# A nanobody against a NIPSNAP domain

The nanobody covers a surface of helices and neighbouring strands on a NIPSNAP domain-containing protein from Alphaproteobacteria, where hydrophobic side chains lie among charged and polar ones.

Target sequence: MIIEHRTYKIKPGKLNLLMDLYEKEGMAVHKEILGNQIGYFYTEIGPLNEIVHLYGYESLDDRAKRRKKLSQNEVWQKYITKAIDLIEYQESKILLPADFSAIK

Starting nanobody: QVQLVESGGGMVQPGGSLRLSCAASGFSIGEYIMSWVRRAPGKGPEWVSTIYEPMGFINYADSVKGRFTISRDNAKNTLYLQMNSLKPEDTALYYCAARKLSAKLPHWGQGTQVTVSS

A model of the two together, with the target as the first chain:
Amino acid sequence: MIIEHRTYKIKPGKLNLLMDLYEKEGMAVHKEILGNQIGYFYTEIGPLNEIVHLYGYESLDDRAKRRKKLSQNEVWQKYITKAIDLIEYQESKILLPADFSAIK
Amino acid sequence: QVQLVESGGGMVQPGGSLRLSCAASGFSIGEYIMSWVRRAPGKGPEWVSTIYEPMGFINYADSVKGRFTISRDNAKNTLYLQMNSLKPEDTALYYCAARKLSAKLPHWGQGTQVTVSS
């Protein structure tokens, strides 16, 4: 399994708005299409107004297929139209689990 | 420096097809909000399509839905617009635009002319 670590910096004052919008309008389709959301987190201490998601995929090809399907989904596009201007910065990393990791 | 260079415009009959390219340098197109915008003679700018890969976002103006397809090739750092079933009202100068999430103003190319006439 490969892990995608996604970080979003949210505009000041917009964190709860974005999380509420995600839960109500984007979460169901996002989790269904990507298939394995490991976690959705926000910062308590450190750089504030940041959200971190973790996703598991079988491979980069699996990720590419799932993300293409997501981009073609009308519910997701509606959510992103509302969400995109609440976000200041986005970054993504692909991680491999160490042999001793509990998540592999 | 950010640079955007459009190409692939030309003259085509109604019902025809063209593929526009936008070669980008100075940044990675996979990290930017990438758009096509067009300007018809005597008119203001009209948004055509946007892609933002990191959030799985692709959208089109109603006037081009089903006929135009936006895509990109990150290895070539190039944005594309496939235009099918072209109509005379699609005649315009087509611009590529790029911006970061936090930016208010995009970077623009110089445009490529598309002329649809019988």

Every structure and outcome here comes from computation, with nothing measured at the bench. Numbering runs sequentially along each chain. All replacements are in the binder, and each mutant is built from and compared with the current lead, initially the starting nanobody.

## The three binding loops

Problem: Do Pro54Asp and Pro106Asp together sacrifice predicted binding strength?

Solution: Yes, they do. Pro54 hydrogen-bonds through its backbone to target Arg6 and Arg67, while Pro106 has no steady contact. The mutant cannot be placed reliably. Losing proline's rigidity may matter, but neither replacement can be blamed alone.

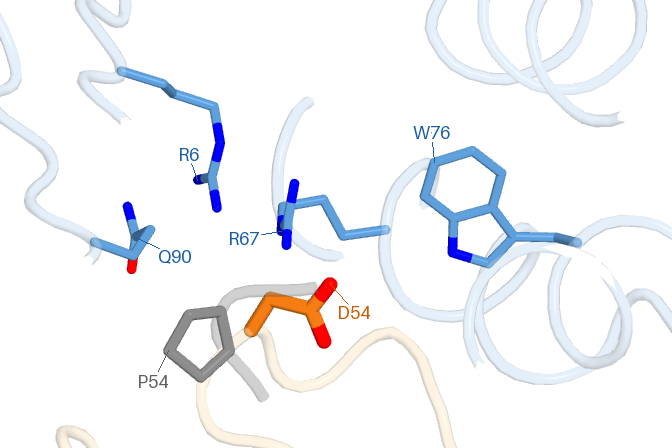
Pro54Asp is overlaid on the earlier pose, old side chain gray and new orange, with target Arg6, Arg67, Trp76 and Gln90 blue. The close-ups each come from a single predicted structure, whose polar contacts are dashed; the description keeps to bonds found in a majority of the models.

Problem: Is modelled binding enhanced by Ile33Val?

Solution: No, it is diminished. Ile33 in CDR1 rests against target Ile84, and with valine the pose becomes uncertain. A side chain one carbon shorter may reach that hydrophobic partner poorly.

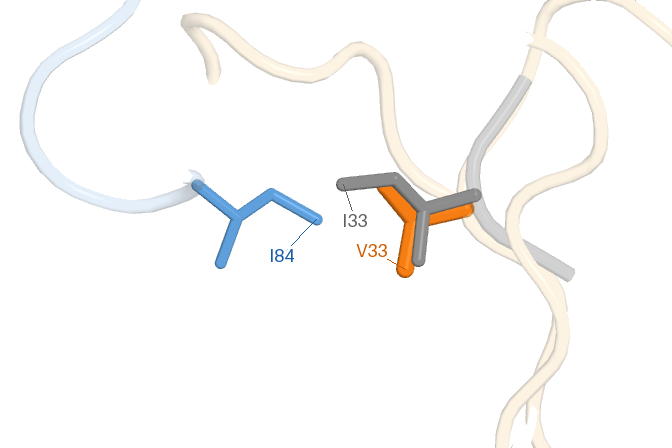
Ile33Val is shown beside target Ile84.

Problem: Does Met55Phe with Ile58Leu favour or disfavour predicted binding?

Solution: It favours binding, and this mutant becomes the current lead. In CDR2, Phe55 keeps methionine's contacts with target Tyr8, Ile80, Ile84 and Ile87 and its backbone hydrogen bond to Trp76, and also reaches Gln90. Leu58 keeps a backbone bond to target Gln77 but loses contact with Ser71. The ring may fill this hydrophobic patch better, though the two effects are not separated.

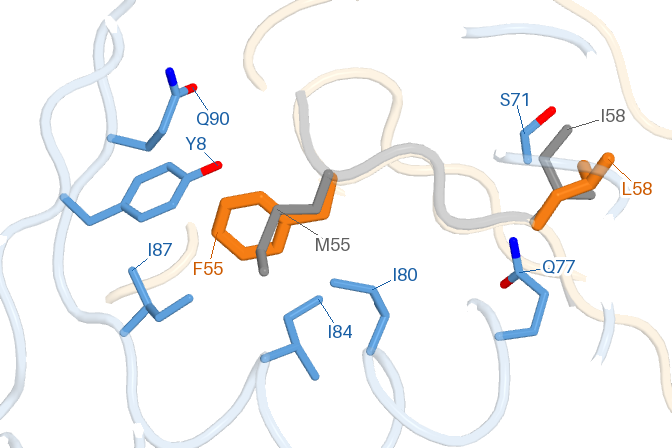
Met55Phe and Ile58Leu appear with target Tyr8, Ser71, Gln77, Ile80, Ile84, Ile87 and Gln90.

## CDR3 and the target strand, with neighbouring helix contacts

Problem: Is computed binding worse or better with Leu101Thr?

Solution: Far worse. Leu101 lies against the target stretch around Ile87, Glu88 and Tyr89. Threonine, shorter and more polar, probably cannot cover that surface, and no dependable pose emerges.

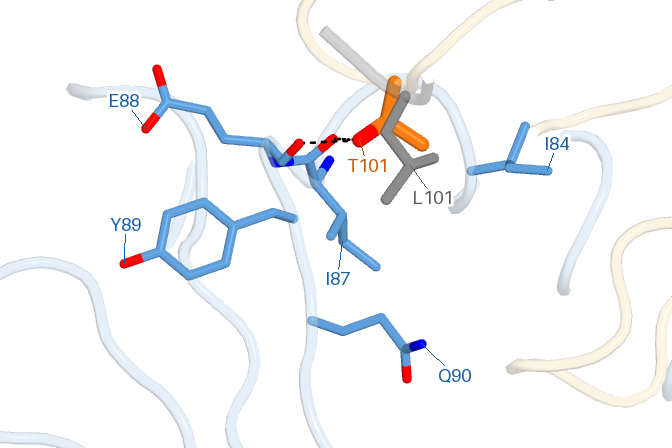
Leu101Thr is shown with target Ile84, Ile87, Glu88, Tyr89 and Gln90.

Problem: Is the binder predicted to improve with Phe57Tyr and Ser102Asp?

Solution: It appears not; modelled binding worsens greatly. Phe57 sits against target Ile80 and Thr81, and Ser102 grazes target Glu88. The mutant's placement is uncertain. A hydroxyl on the ring, an acid near another acid, or both could be responsible.

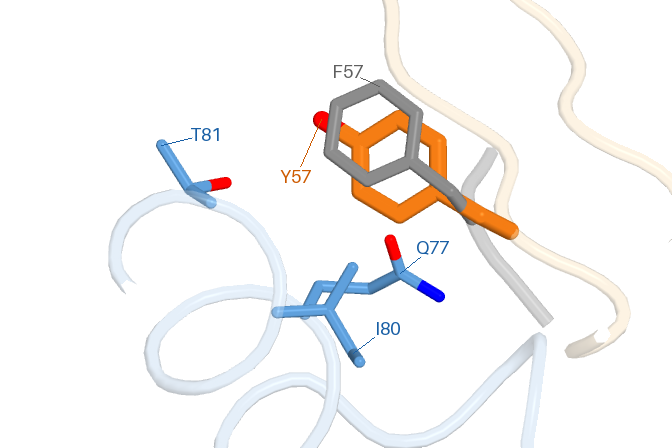
Phe57Tyr is overlaid on the earlier pose beside target Gln77, Ile80 and Thr81.

Problem: Does Ser102Gly sacrifice predicted binding strength?

Solution: No, strength improves, and the replacement is carried forward. Serine brushes target Glu88, whereas glycine lightly meets Lys11, Ile87 and Glu88. Two starting contacts also return: binder Ile33 against target Ile84, and a salt bridge from binder Arg99 to target Asp85. Glycine's small size or backbone freedom may let CDR3 settle better.

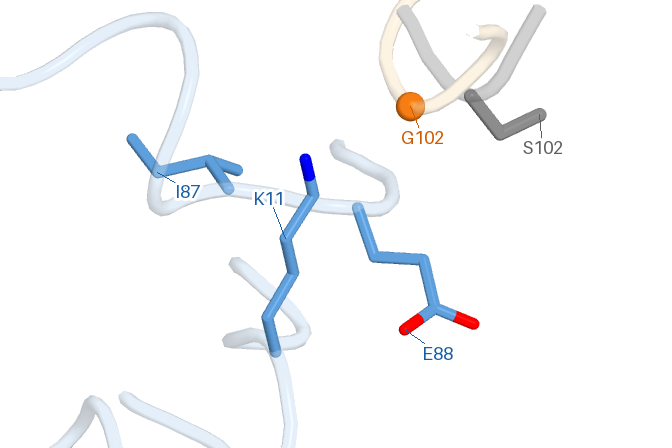
Ser102Gly appears with target Lys11, Ile87 and Glu88.

Problem: Is modelled binding enhanced by Gly102Gln?

Solution: No, it is sharply diminished. Glycine's light contacts give way to an uncertain pose. Since glycine also outranks serine, this position seems to have little tolerance for a side chain.

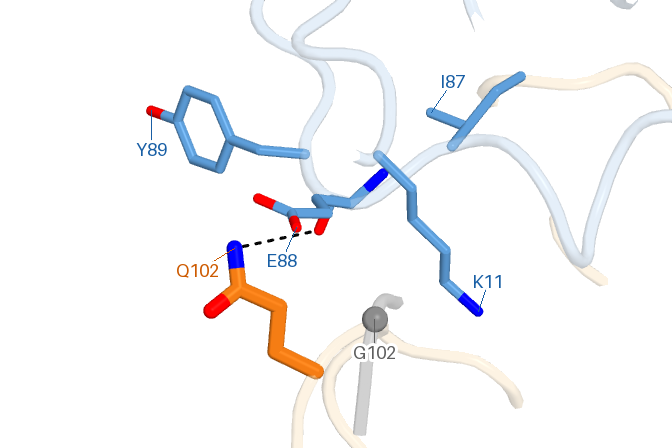
Gly102Gln appears with target Lys11, Ile87, Glu88 and Tyr89.

## CDR1 and CDR2 against the helices

Problem: Does Ile33Met favour or disfavour predicted binding?

Solution: It disfavours binding. Both residues touch target Ile84, so the contacts do not explain the loss. With valine also worse, isoleucine's particular length and branching may matter.

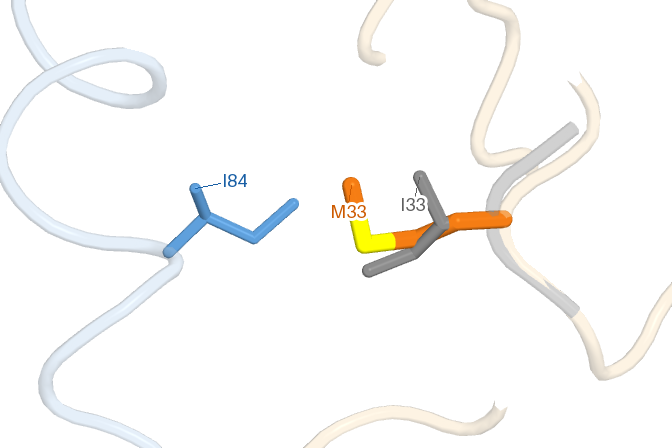
Ile33Met is shown beside target Ile84.

Problem: Is computed binding worse or better with Gly56Ala?

Solution: Better, and alanine joins the current lead. The backbone bond to target Gln77 persists, while the new methyl group meets target Leu70 and Ser71. Binder Phe57 also gains contact with target Gln77. The methyl plausibly fills a small gap against the helix.

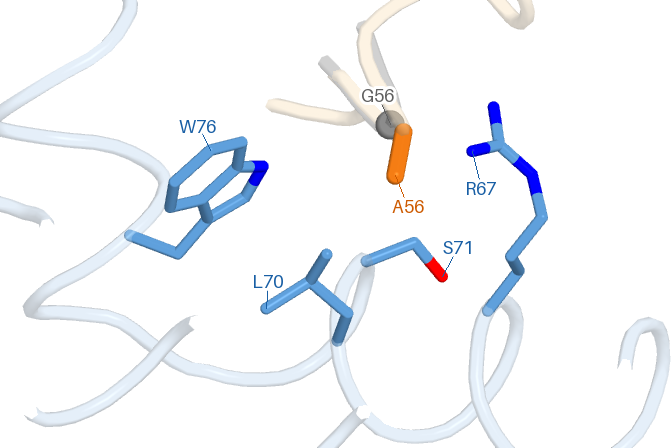
Gly56Ala appears with target Arg67, Leu70, Ser71 and Trp76.

Problem: Is the binder predicted to improve with Ala56Asp and Phe57Leu?

Solution: It appears not; the result is about the same. Asp56 adds a salt bridge to target Arg67 and a backbone bond to Trp76, but binder Glu53 loses its own bridge to that arginine. Leu57 keeps target Ile80 and trades Gln77 and Thr81 for Ile84. Gains and losses may cancel, and neither replacement is kept.

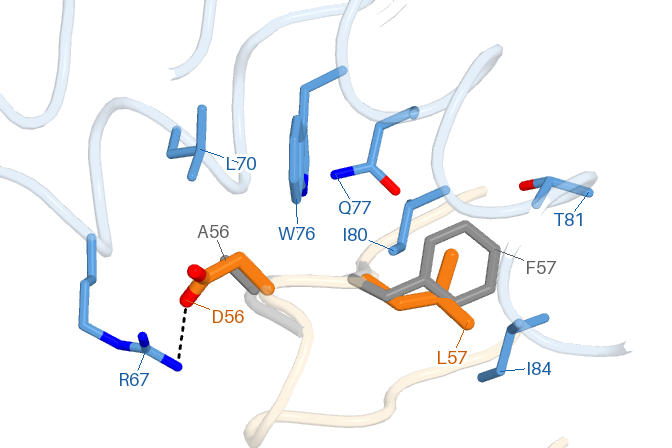
Ala56Asp and Phe57Leu appear with target Arg67, Leu70, Trp76, Gln77, Ile80, Thr81 and Ile84.

Problem: Does Phe57Ser sacrifice predicted binding strength?

Solution: Yes, strength is lost. The ring spans target Gln77, Ile80 and Thr81, whereas serine reaches only Ile80, probably leaving more of the helix exposed.

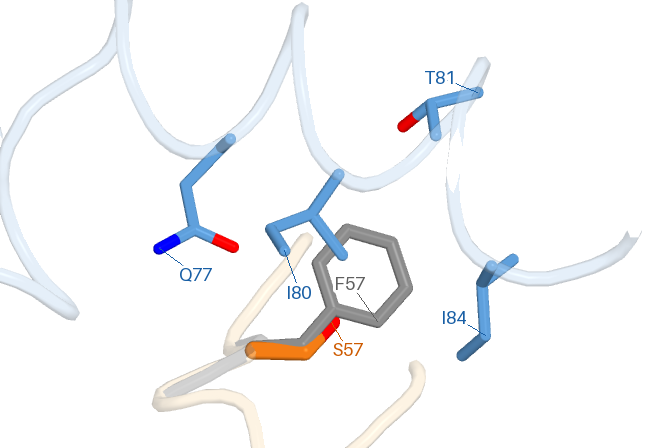
Phe57Ser is shown with target Gln77, Ile80, Thr81 and Ile84.

Problem: Is modelled binding enhanced by Phe55Leu?

Solution: No, it is essentially unaltered, so phenylalanine stays. Leucine retains target Tyr8, Ile80, Ile84 and Ile87 but misses Gln90, and binder Phe57 loses target Gln77. The patch apparently accepts hydrophobic bulk without an aromatic ring.

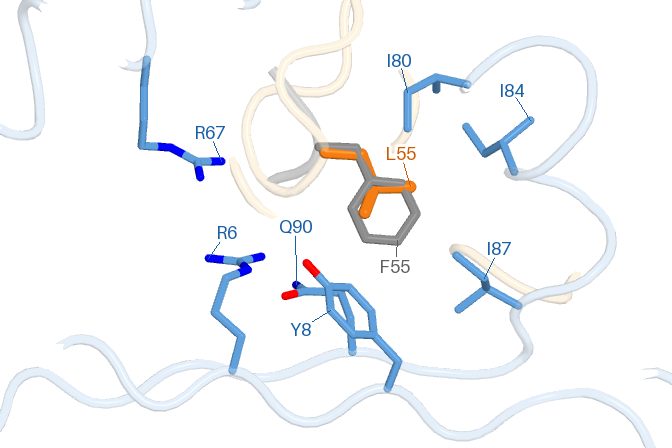
Phe55Leu sits among target residues including Tyr8, Ile80, Ile84, Ile87 and Gln90.

Problem: Does Tyr52Phe favour or disfavour predicted binding?

Solution: It does neither, and tyrosine stays. Either ring leans on target Ile84, suggesting that the hydroxyl contributes little.

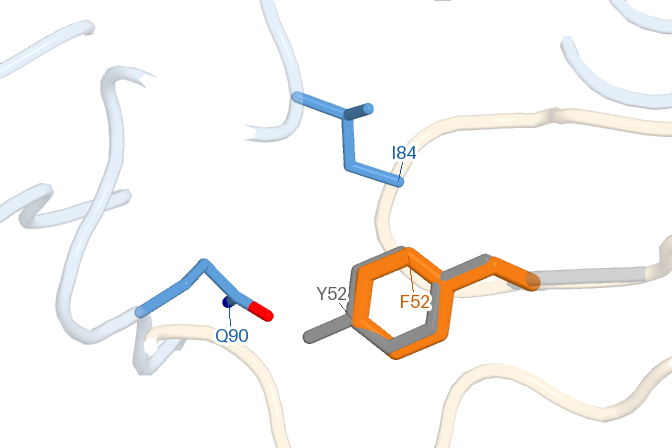
Tyr52Phe appears with target Ile84 and Gln90.

## The hydrophobic patch and its charged borders

Problem: Is computed binding worse or better with Glu53Asp and Leu105Phe?

Solution: Worse. Asp53 keeps the backbone bond to target Arg67 but loses glutamate's salt bridge, and neither residue at binder position 105 steadily touches the target. The acid's shorter reach is a plausible cause, though an indirect effect of Phe105 remains possible.

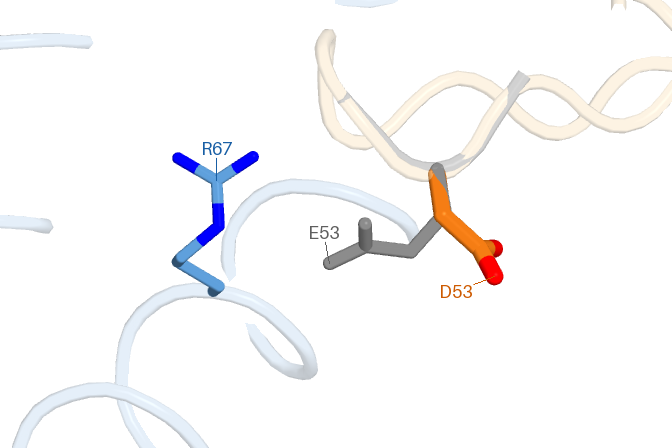
Glu53Asp is shown beside target Arg67.

Problem: Is the binder predicted to improve with Phe55Tyr?

Solution: It appears not; modelled binding worsens greatly. Tyrosine keeps all of phenylalanine's partners, and binder Pro54 loses contact with target Gln90, which hardly explains so large a drop. Since leucine is tolerated, a likely cost is burying a polar hydroxyl among hydrophobic side chains.

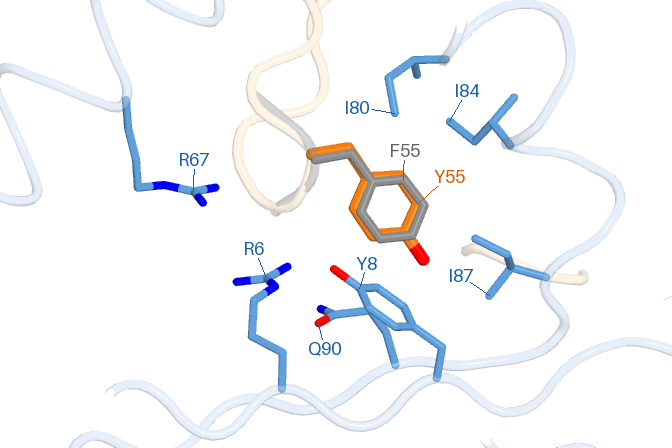
Phe55Tyr sits among target residues including Tyr8, Ile80, Ile84, Ile87 and Gln90.

Problem: Does Arg99Tyr sacrifice predicted binding strength?

Solution: Yes, it does. Arg99 in CDR3 forms a salt bridge with target Asp85, while uncharged tyrosine finds no lasting contact. The missing charge pair probably accounts for the loss.

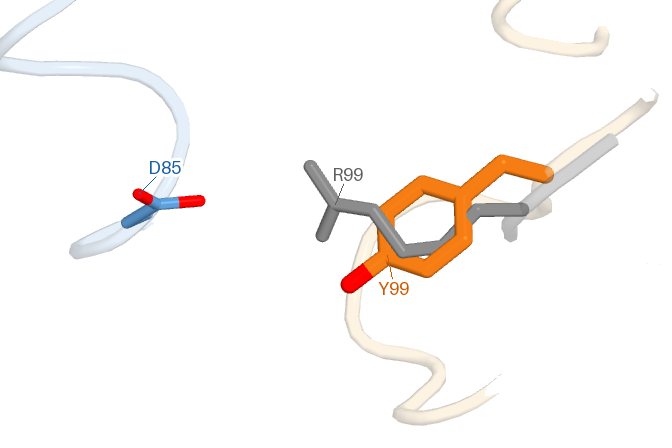
Arg99Tyr is shown beside target Asp85.

Problem: Is modelled binding enhanced by Ala56Glu?

Solution: No, it is diminished. Glutamate keeps alanine's contacts and adds salt bridges to target Arg6 and Arg67 and a backbone bond to Trp76. However, binder Pro54 loses its backbone bond to target Arg67. Fitting in a long, charged side chain may cost more than the bridges repay.

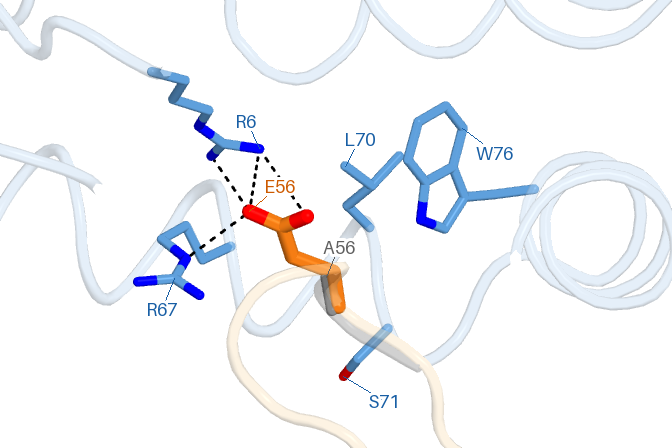
Ala56Glu appears with target Arg6, Arg67, Leu70, Ser71 and Trp76.

Problem: Does Ala56Leu with Leu101Lys favour or disfavour predicted binding?

Solution: It strongly disfavours binding. Ala56 fits against target Leu70 and Ser71, and Leu101 covers target Ile87 through Gln90. The mutant has no reliable pose. Crowding at the first site or charge at the second could each contribute.

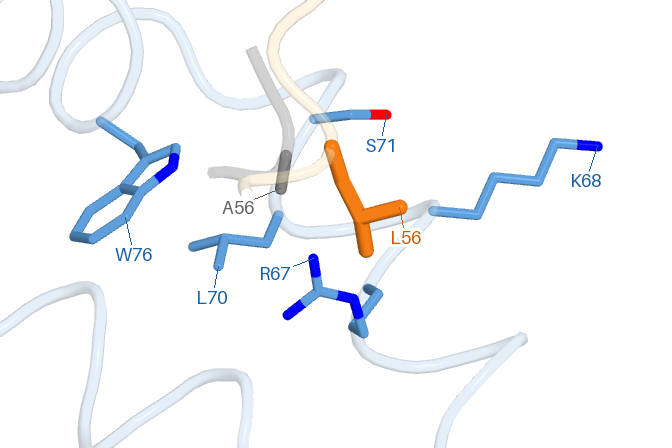
Ala56Leu is overlaid on the earlier pose beside target Arg67, Lys68, Leu70, Ser71 and Trp76.

## The whole interface

The highest-ranked design carries Met55Phe, Gly56Ala, Ile58Leu and Ser102Gly. Its predicted binding is far better than the starting nanobody's, and its interface is modelled with moderate confidence.

Final sequence: QVQLVESGGGMVQPGGSLRLSCAASGFSIGEYIMSWVRRAPGKGPEWVSTIYEPFAFLNYADSVKGRFTISRDNAKNTLYLQMNSLKPEDTALYYCAARKLGAKLPHWGQGTQVTVSS

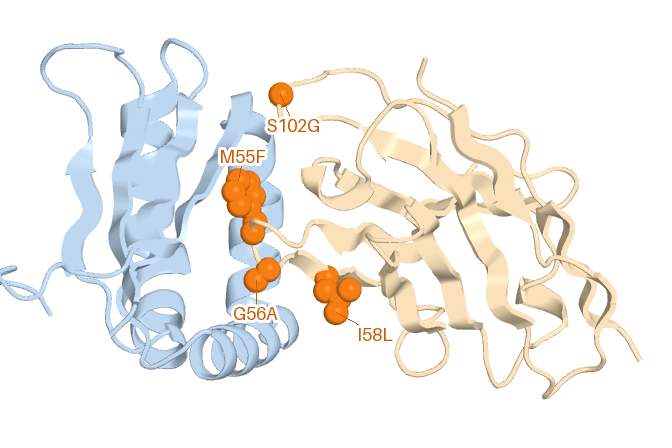
The final complex shows the target in pale blue and the binder in pale orange, with side chains that differ from the start as orange spheres.

What does this target want from a binder? The predictions favour a CDR2 that covers the hydrophobic patch around target Ile80 and Ile84 while bonding through its backbone to target Arg6, Arg67, Trp76 and Gln77. On the binder, that means phenylalanine or leucine at 55, tyrosine or phenylalanine at 52, a small alanine at 56 and a large nonpolar residue at 57. Beyond CDR2, they favour isoleucine at 33, leucine at 101 and glycine at 102. At the borders, binder Glu53 and Arg99 pair with target Arg67 and Asp85, respectively.

The predictions argue against a hydroxyl on the ring at binder position 55, small polar residues at 57 or 101, a long side chain at 102 and loss of the charge at 99. They also give no automatic reward for extra salt bridges: at 56, alanine outranks a glutamate that makes more contacts.